# A helical minibinder against a bacterial Rieske domain

The starting design was an 89-residue minibinder that sat against a bacterial Rieske domain-containing protein, using helices 1, 2 and 5 to contact mostly loops.

Target: MTQYFQVAKTSDIPSGERKRIELNGERISIFNIDGEFFAIYDQCPHKKTAPLIRGTLNEVGVKCPNHGYRFDLKTGECDRGERFNTRVYPIKIVEGNILIGPASKCENQ

Starting binder: QLSMYDRLEAIVETLPSQSLQTAFFQSTMDALHIKFDLKKAGIDVSFEELFIKAAEEKDPENAELFKKHVKENPEALKKIVEDYEKDEQ

Here is the predicted structure of the unmutated complex.
Amino acid sequence: MTQYFQVAKTSDIPSGERKRIELNGERISIFNIDGEFFAIYDQCPHKKTAPLIRGTLNEVGVKCPNHGYRFDLKTGECDRGERFNTRVYPIKIVEGNILIGPASKCENQ
Amino acid sequence: QLSMYDRLEAIVETLPSQSLQTAFFQSTMDALHIKFDLKKAGIDVSFEELFIKAAEEKDPENAELFKKHVKENPEALKKIVEDYEKDEQ
């Protein structure tokens, strides 16, 4: 069974806001976009590993604060080529709690 | 052992909100990008001068707080500027 971990409350992250959490040794960026929550690995895979929690939101995507590589928050896909794709994490909302599951099948990203 | 981003996060994390932390971080990156571009054109402008302009554009209500925060962290920011320029050569 896929295990989910409670990491925050929805009230901690109002619409348009973001929060970085740590789960199993990984830093994960959570973004609330118009009431929908998305979770992405915090390290930009382009050189120097800038933190995506500091990025600029662009629709349902985040731009790395260093060189502006954009990552789709639903898929982890990078606009500069699939070799830069990163992992995203499934989210469940249960009674106002944000639960994060393991990143699924993003090994080829 | 510490990356440029680790040094910058350490400065940023002492600010009281996520919004302030992000605005300061982004103002730093904007200033670094402009400083490096100007240096390539033979113009050497101080990081602090460029940061102040970036901060006033990004978050004018908190620009004075950010200016004070820059002045309180001179050694860390000097190292951050040096590391950025080295990496972007």

Helix 1 ran past the target's Lys48 to Pro51 loop and paired with its Arg20 and Arg54. Helix 2 also met Arg54 and covered Pro65 and Asn66, while helix 5 reached Lys48 and His67. All structures and binding effects described here were computed, not measured. Each candidate carried one replacement and was compared with the template, meaning the best design up to that point.

## Helix 1, the arginine pair and the Pro51 loop

The first candidate was Glu9Val. The binder's Glu9 formed salt bridges with the target's Arg20 and Arg54 and lay against the latter. The result was a large predicted loss. No reliable binding pose emerged, probably because valine offers nothing to two positive side chains.

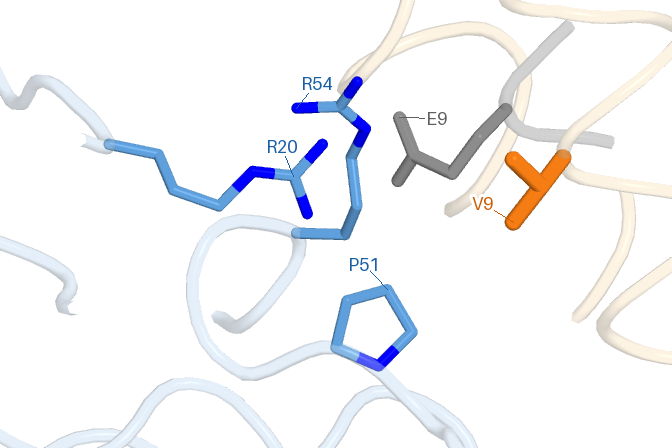
Glu9Val near the target's Arg20, Pro51 and Arg54, with the old side chain gray, the new one orange and target residues blue. Only one of the repeated predictions is pictured each time, with dashes for its possible hydrogen bonds; only those that persist from model to model count as bonds in the text.

Tyr5Trp changed a ring that rested on the target's Lys48, Thr49, Ala50, Pro51 and Asn66 and hydrogen bonded to Asn66. This gave a predicted gain, and Trp5 entered the template. Tryptophan gave up the Thr49 contact and the Asn66 hydrogen bond but kept the other packing and bonded to the Lys48 backbone. That new anchor may have suited the loop better.

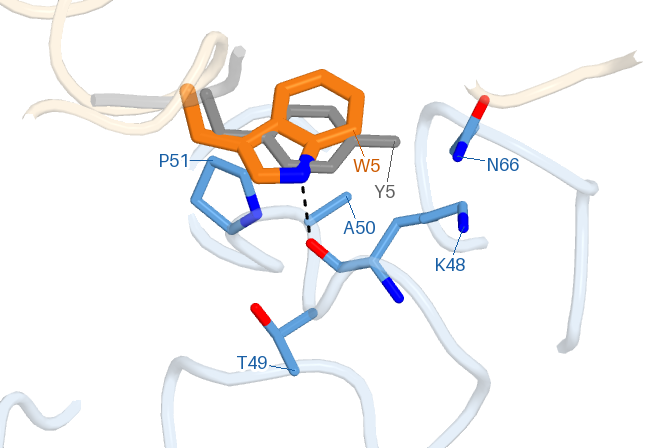
Tyr5Trp beside the target's Lys48 to Pro51 loop and Asn66.

Glu9Lys reversed the charge of the residue bridging the target's Arg20 and Arg54. A large predicted loss followed. The binder could not be placed with confidence, consistent with repulsion between lysine and the arginines.

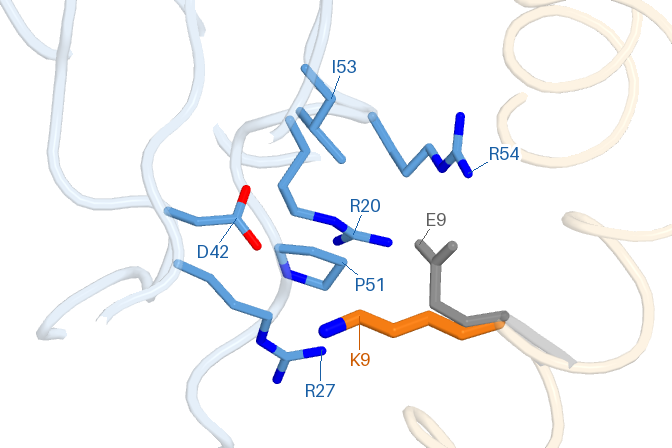
Glu9Lys laid onto the earlier design's pose, near the target's Arg20, Arg27, Asp42 and Arg54.

## Contacts around Asn66 and Pro65

In helix 5, Tyr84Asp replaced a residue that only grazed the target's Asn66. It came out as a predicted loss. Asp84 did form a salt bridge with the target's Lys48, and the binder's Trp5 picked up Thr49, so the contacts do not explain the result. The tyrosine may have helped support the binder's own fold.

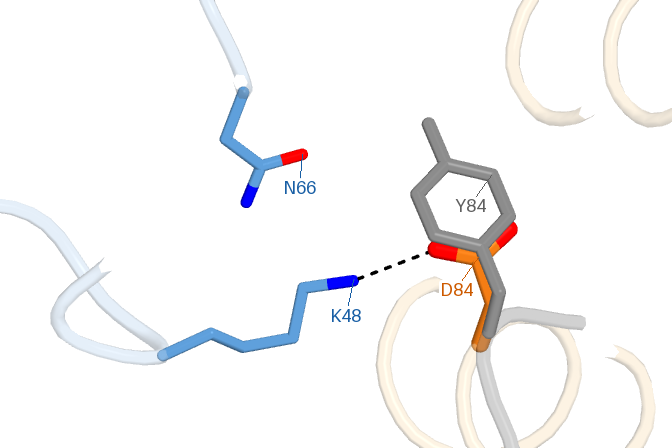
Tyr84Asp with the target's Lys48 and Asn66.

Phe25Tyr added a hydroxyl to the helix 2 ring lying against the target's Pro51, Arg54 and Pro65. The predicted loss was large. Tyr25 kept all three neighbors, but the binder's Trp5 lost its packing on Lys48 and Pro51 while gaining Thr49, and its Asp87 stopped packing on Lys48. A snug site may have had no room for the extra polar group.

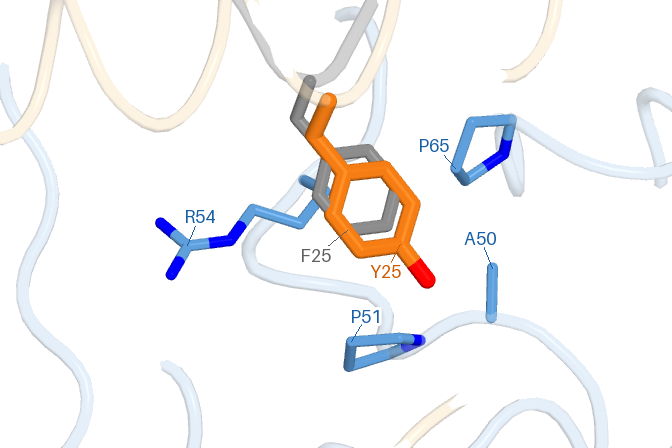
Phe25Tyr among the target's Ala50, Pro51, Arg54 and Pro65.

## Facing Arg20 and Arg54

Glu9Gln kept the shape of the side chain that paired with the target's Arg20 and Arg54 but removed its charge. This brought a large predicted loss. Gln9 lay against Arg54 and hydrogen bonded to it, without either salt bridge. Elsewhere, the binder's Gln18 came away from the target's Arg18, and its Asp6 paired with the target's Arg27. With size nearly unchanged, the missing charge was the likeliest cause.

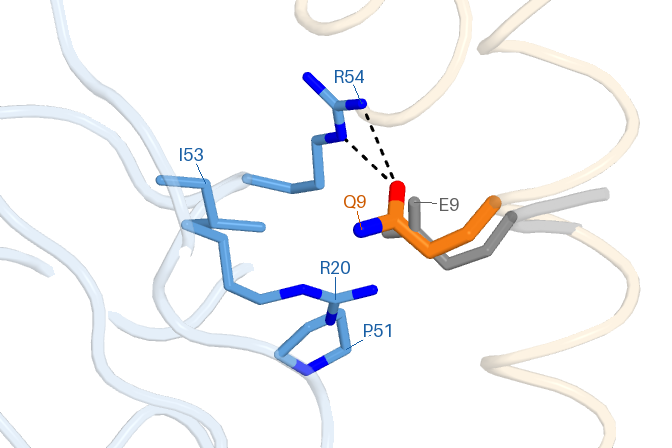
Glu9Gln near the target's Arg20, Ile53 and Arg54.

Glu9Val was then tried on the Trp5 template, where Glu9 still bridged both target arginines. It again produced a large predicted loss. No dependable pose was found, suggesting that tryptophan could not make up for the missing acid.

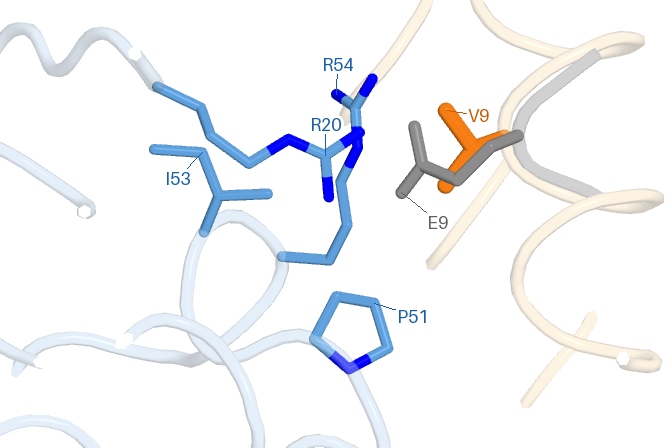
Glu9Val in the Trp5 template, with the target's Arg20, Pro51, Ile53 and Arg54.

## Helix 5 and His67

Near the binder's C terminus, Glu88Thr replaced a hydrogen bond partner of the target's His67. A predicted loss resulted. Thr88 made no lasting contact with the target, perhaps because it was too short.

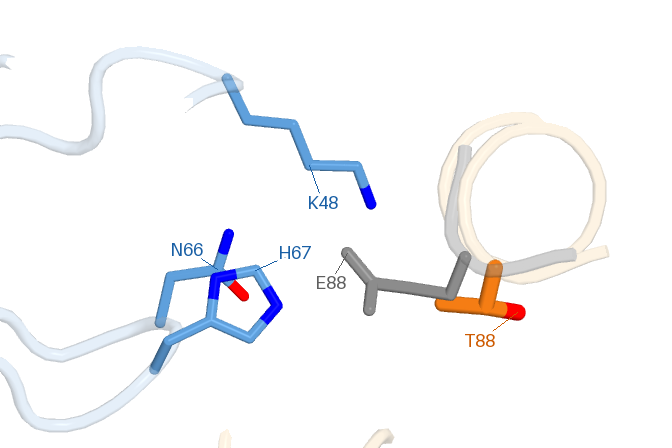
Glu88Thr near the target's Lys48, Asn66 and His67.

Glu88Asn put an amide in place of the same His67 partner. This too was a predicted loss, although Asn88 kept a hydrogen bond to His67. Both replacements were shorter and neutral, so glutamate's reach, its charge near the target's lysines, or both may have mattered.

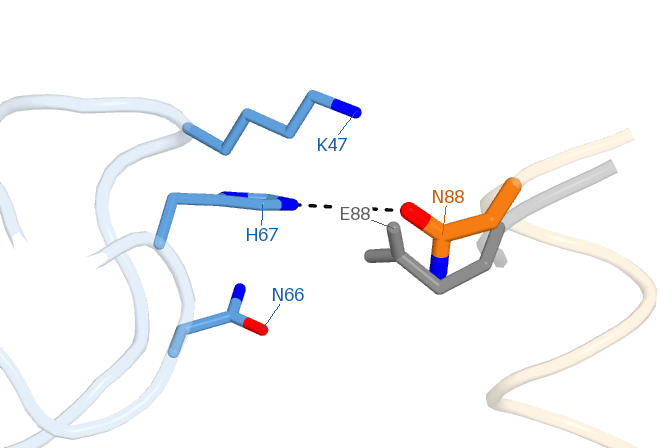
Glu88Asn near the target's Lys47, Asn66 and His67.

## The loop from Lys47 to Pro51

Trp5Glu exchanged the ring that bonded to the target's Lys48 backbone and lay on Lys48, Ala50, Pro51 and Asn66. The candidate showed a predicted gain, and Glu5 was carried forward. It formed a salt bridge with Lys47, hydrogen bonded to Thr49 and Asn66, and packed along Thr49, Ala50 and Pro51. The binder's Ser3 now touched Thr49, and its Asp87 paired with Lys47 and no longer packed on Lys48. Glutamate apparently supplied charge and polar contacts while its methylene groups still covered the loop.

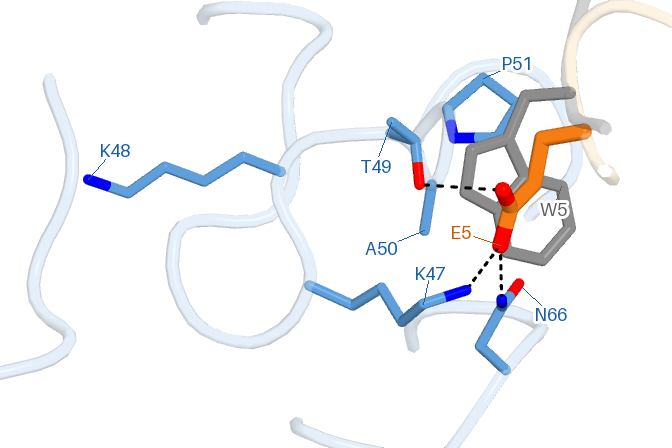
Trp5Glu against the target's Lys47 to Pro51 loop and Asn66.

Ser3Phe enlarged a binder loop residue that rested on the target's Thr49. The outcome was a predicted loss. Phe3 also touched only Thr49, so the ring found no further partner and may have been left largely exposed.

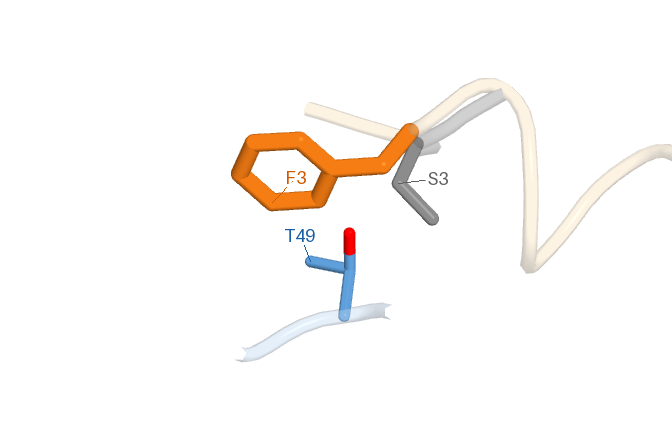
Ser3Phe beside the target's Thr49.

## Helix 2 and Arg54

Thr22Ile replaced a side chain that both lay against the target's Arg54 and hydrogen bonded to it. It led to a large predicted loss. Ile22 packed on Arg18 and Arg54 but could not make that bond. The binder's Glu5 lost its Lys47 salt bridge and Asn66 hydrogen bond, and its Ser3 left Thr49. New contacts from the binder's Gln26, His33 and Asp87 did not compensate. The small hydroxyl-bearing threonine may have helped set the position of the whole binder.

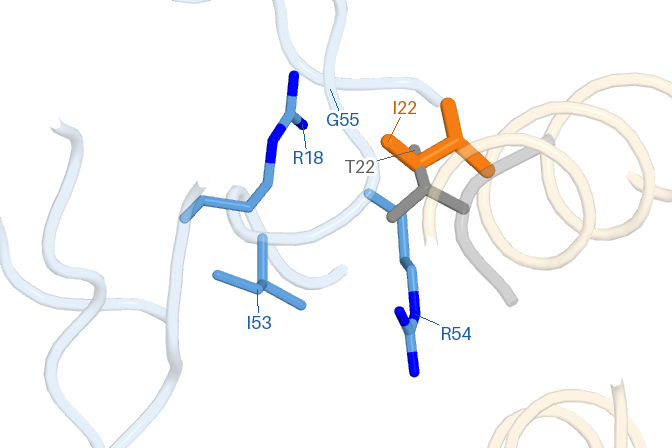
Thr22Ile near the target's Arg18, Ile53, Arg54 and Gly55.

Phe25Trp put a bigger ring against the target's Pro51, Arg54 and Pro65, where phenylalanine had packed. Here the predicted loss was large. Trp25 retained those contacts and hydrogen bonded to Asn66, and the binder's Glu88 paired with Lys47. However, its Glu5 lost Lys47 and Ala50, and its Ser3 lost Thr49. As with tyrosine, extra bulk seems to have disturbed position 5 on the neighboring helix.

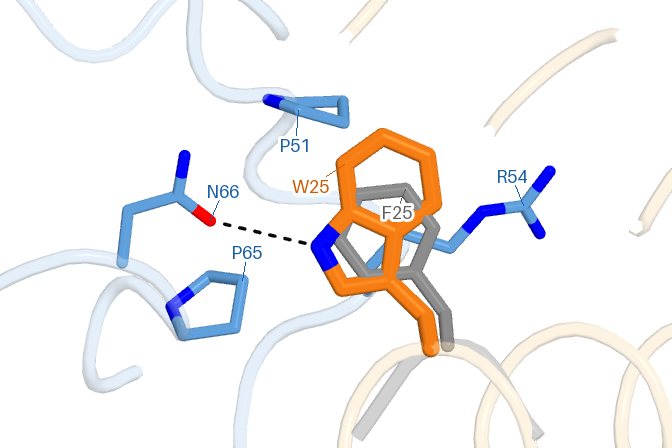
Phe25Trp among the target's Pro51, Arg54, Pro65 and Asn66.

## The acids facing Lys47 and the arginines

Asp87Gln neutralized a helix 5 residue that packed on the target's Lys47 and formed a salt bridge with it. A large predicted loss came of this. Gln87 made only a hydrogen bond to the lysine, while the binder's Glu9 gained contact with Pro51. The ion pair was probably worth more than its neutral substitute.

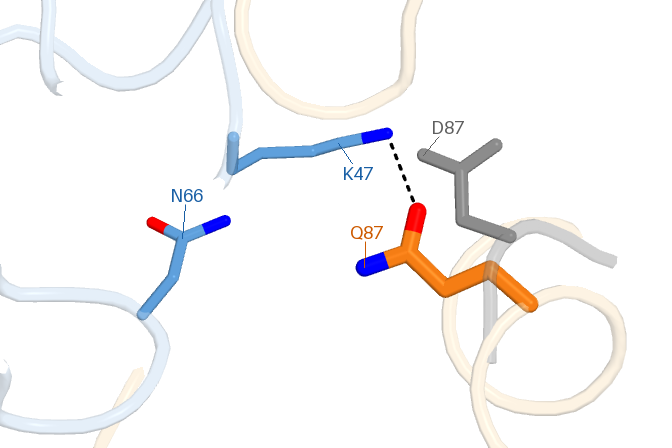
Asp87Gln with the target's Lys47 and Asn66.

Glu5Asp shortened by one carbon the acid that paired with the target's Lys47, bonded to Thr49 and Asn66, and lay along Thr49 to Pro51. The change amounted to a large predicted loss. Asp5 kept the hydrogen bonds and packing, and the binder's Glu9 touched Pro51, but neither Asp5 nor Asp87 formed a salt bridge with Lys47. Glutamate's extra length may have held that lysine where both acids could reach it.

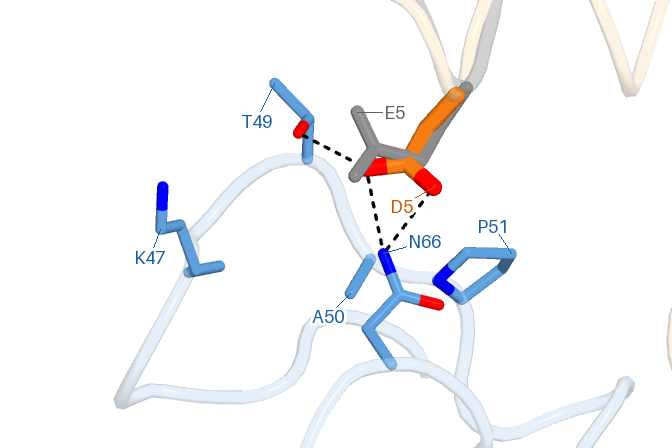
Glu5Asp beside the target's Lys47, Thr49, Ala50, Pro51 and Asn66.

Glu9Trp substituted a large aromatic group for the partner of the target's Arg20 and Arg54. This was a large predicted loss, with no trustworthy pose. Aromatic rings can stack against arginine, but that apparently could not replace the paired charges.

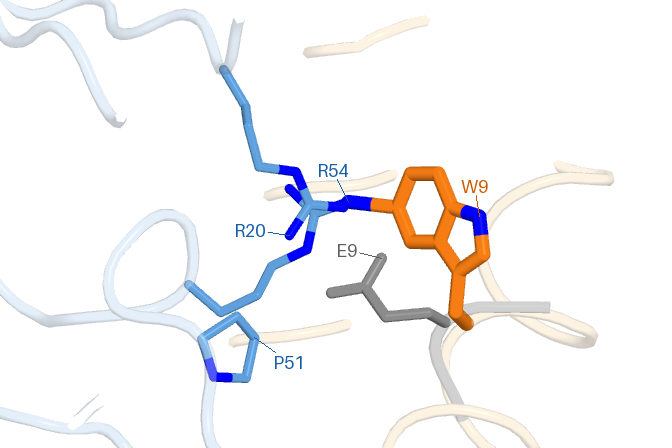
Glu9Trp near the target's Arg20, Pro51 and Arg54.

## The interface as a whole

The best design was the Glu5 template: QLSMEDRLEAIVETLPSQSLQTAFFQSTMDALHIKFDLKKAGIDVSFEELFIKAAEEKDPENAELFKKHVKENPEALKKIVEDYEKDEQ

It differed from the start only by Tyr5Glu, reached by way of tryptophan. Overall this was a large predicted gain, with a confidently modelled interface.

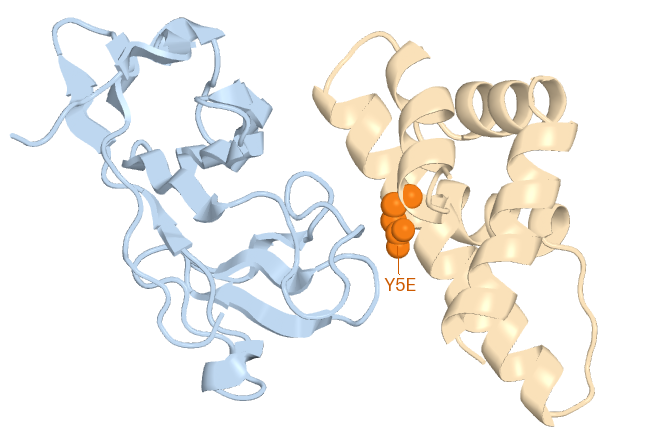
The final complex, with the target pale blue, the binder pale orange and the changed side chain, Glu5, as orange spheres.

The predictions favored acids placed precisely against the target's basic residues. Binder position 9 needed its glutamate for Arg20 and Arg54, while Glu5 and Asp87 shared Lys47. Position 5 accepted aromatic rings but did best with an acid long enough to reach that lysine. Glutamate was also preferred at position 88, facing His67.

On helix 2, the models favored phenylalanine at position 25 against the two target prolines and threonine at position 22 beside Arg54. The binder's Gln18, Gln21, Gln26, Met29 and His33 also made contacts but were never varied.

The changes to avoid, by these predictions, were neutralizing the interface acids, shortening Glu5, enlarging Phe25 and putting hydrophobic bulk at positions 3 or 22. An added contact was not enough by itself, since Asp84 gained a salt bridge and Trp25 a hydrogen bond, yet both were predicted losses.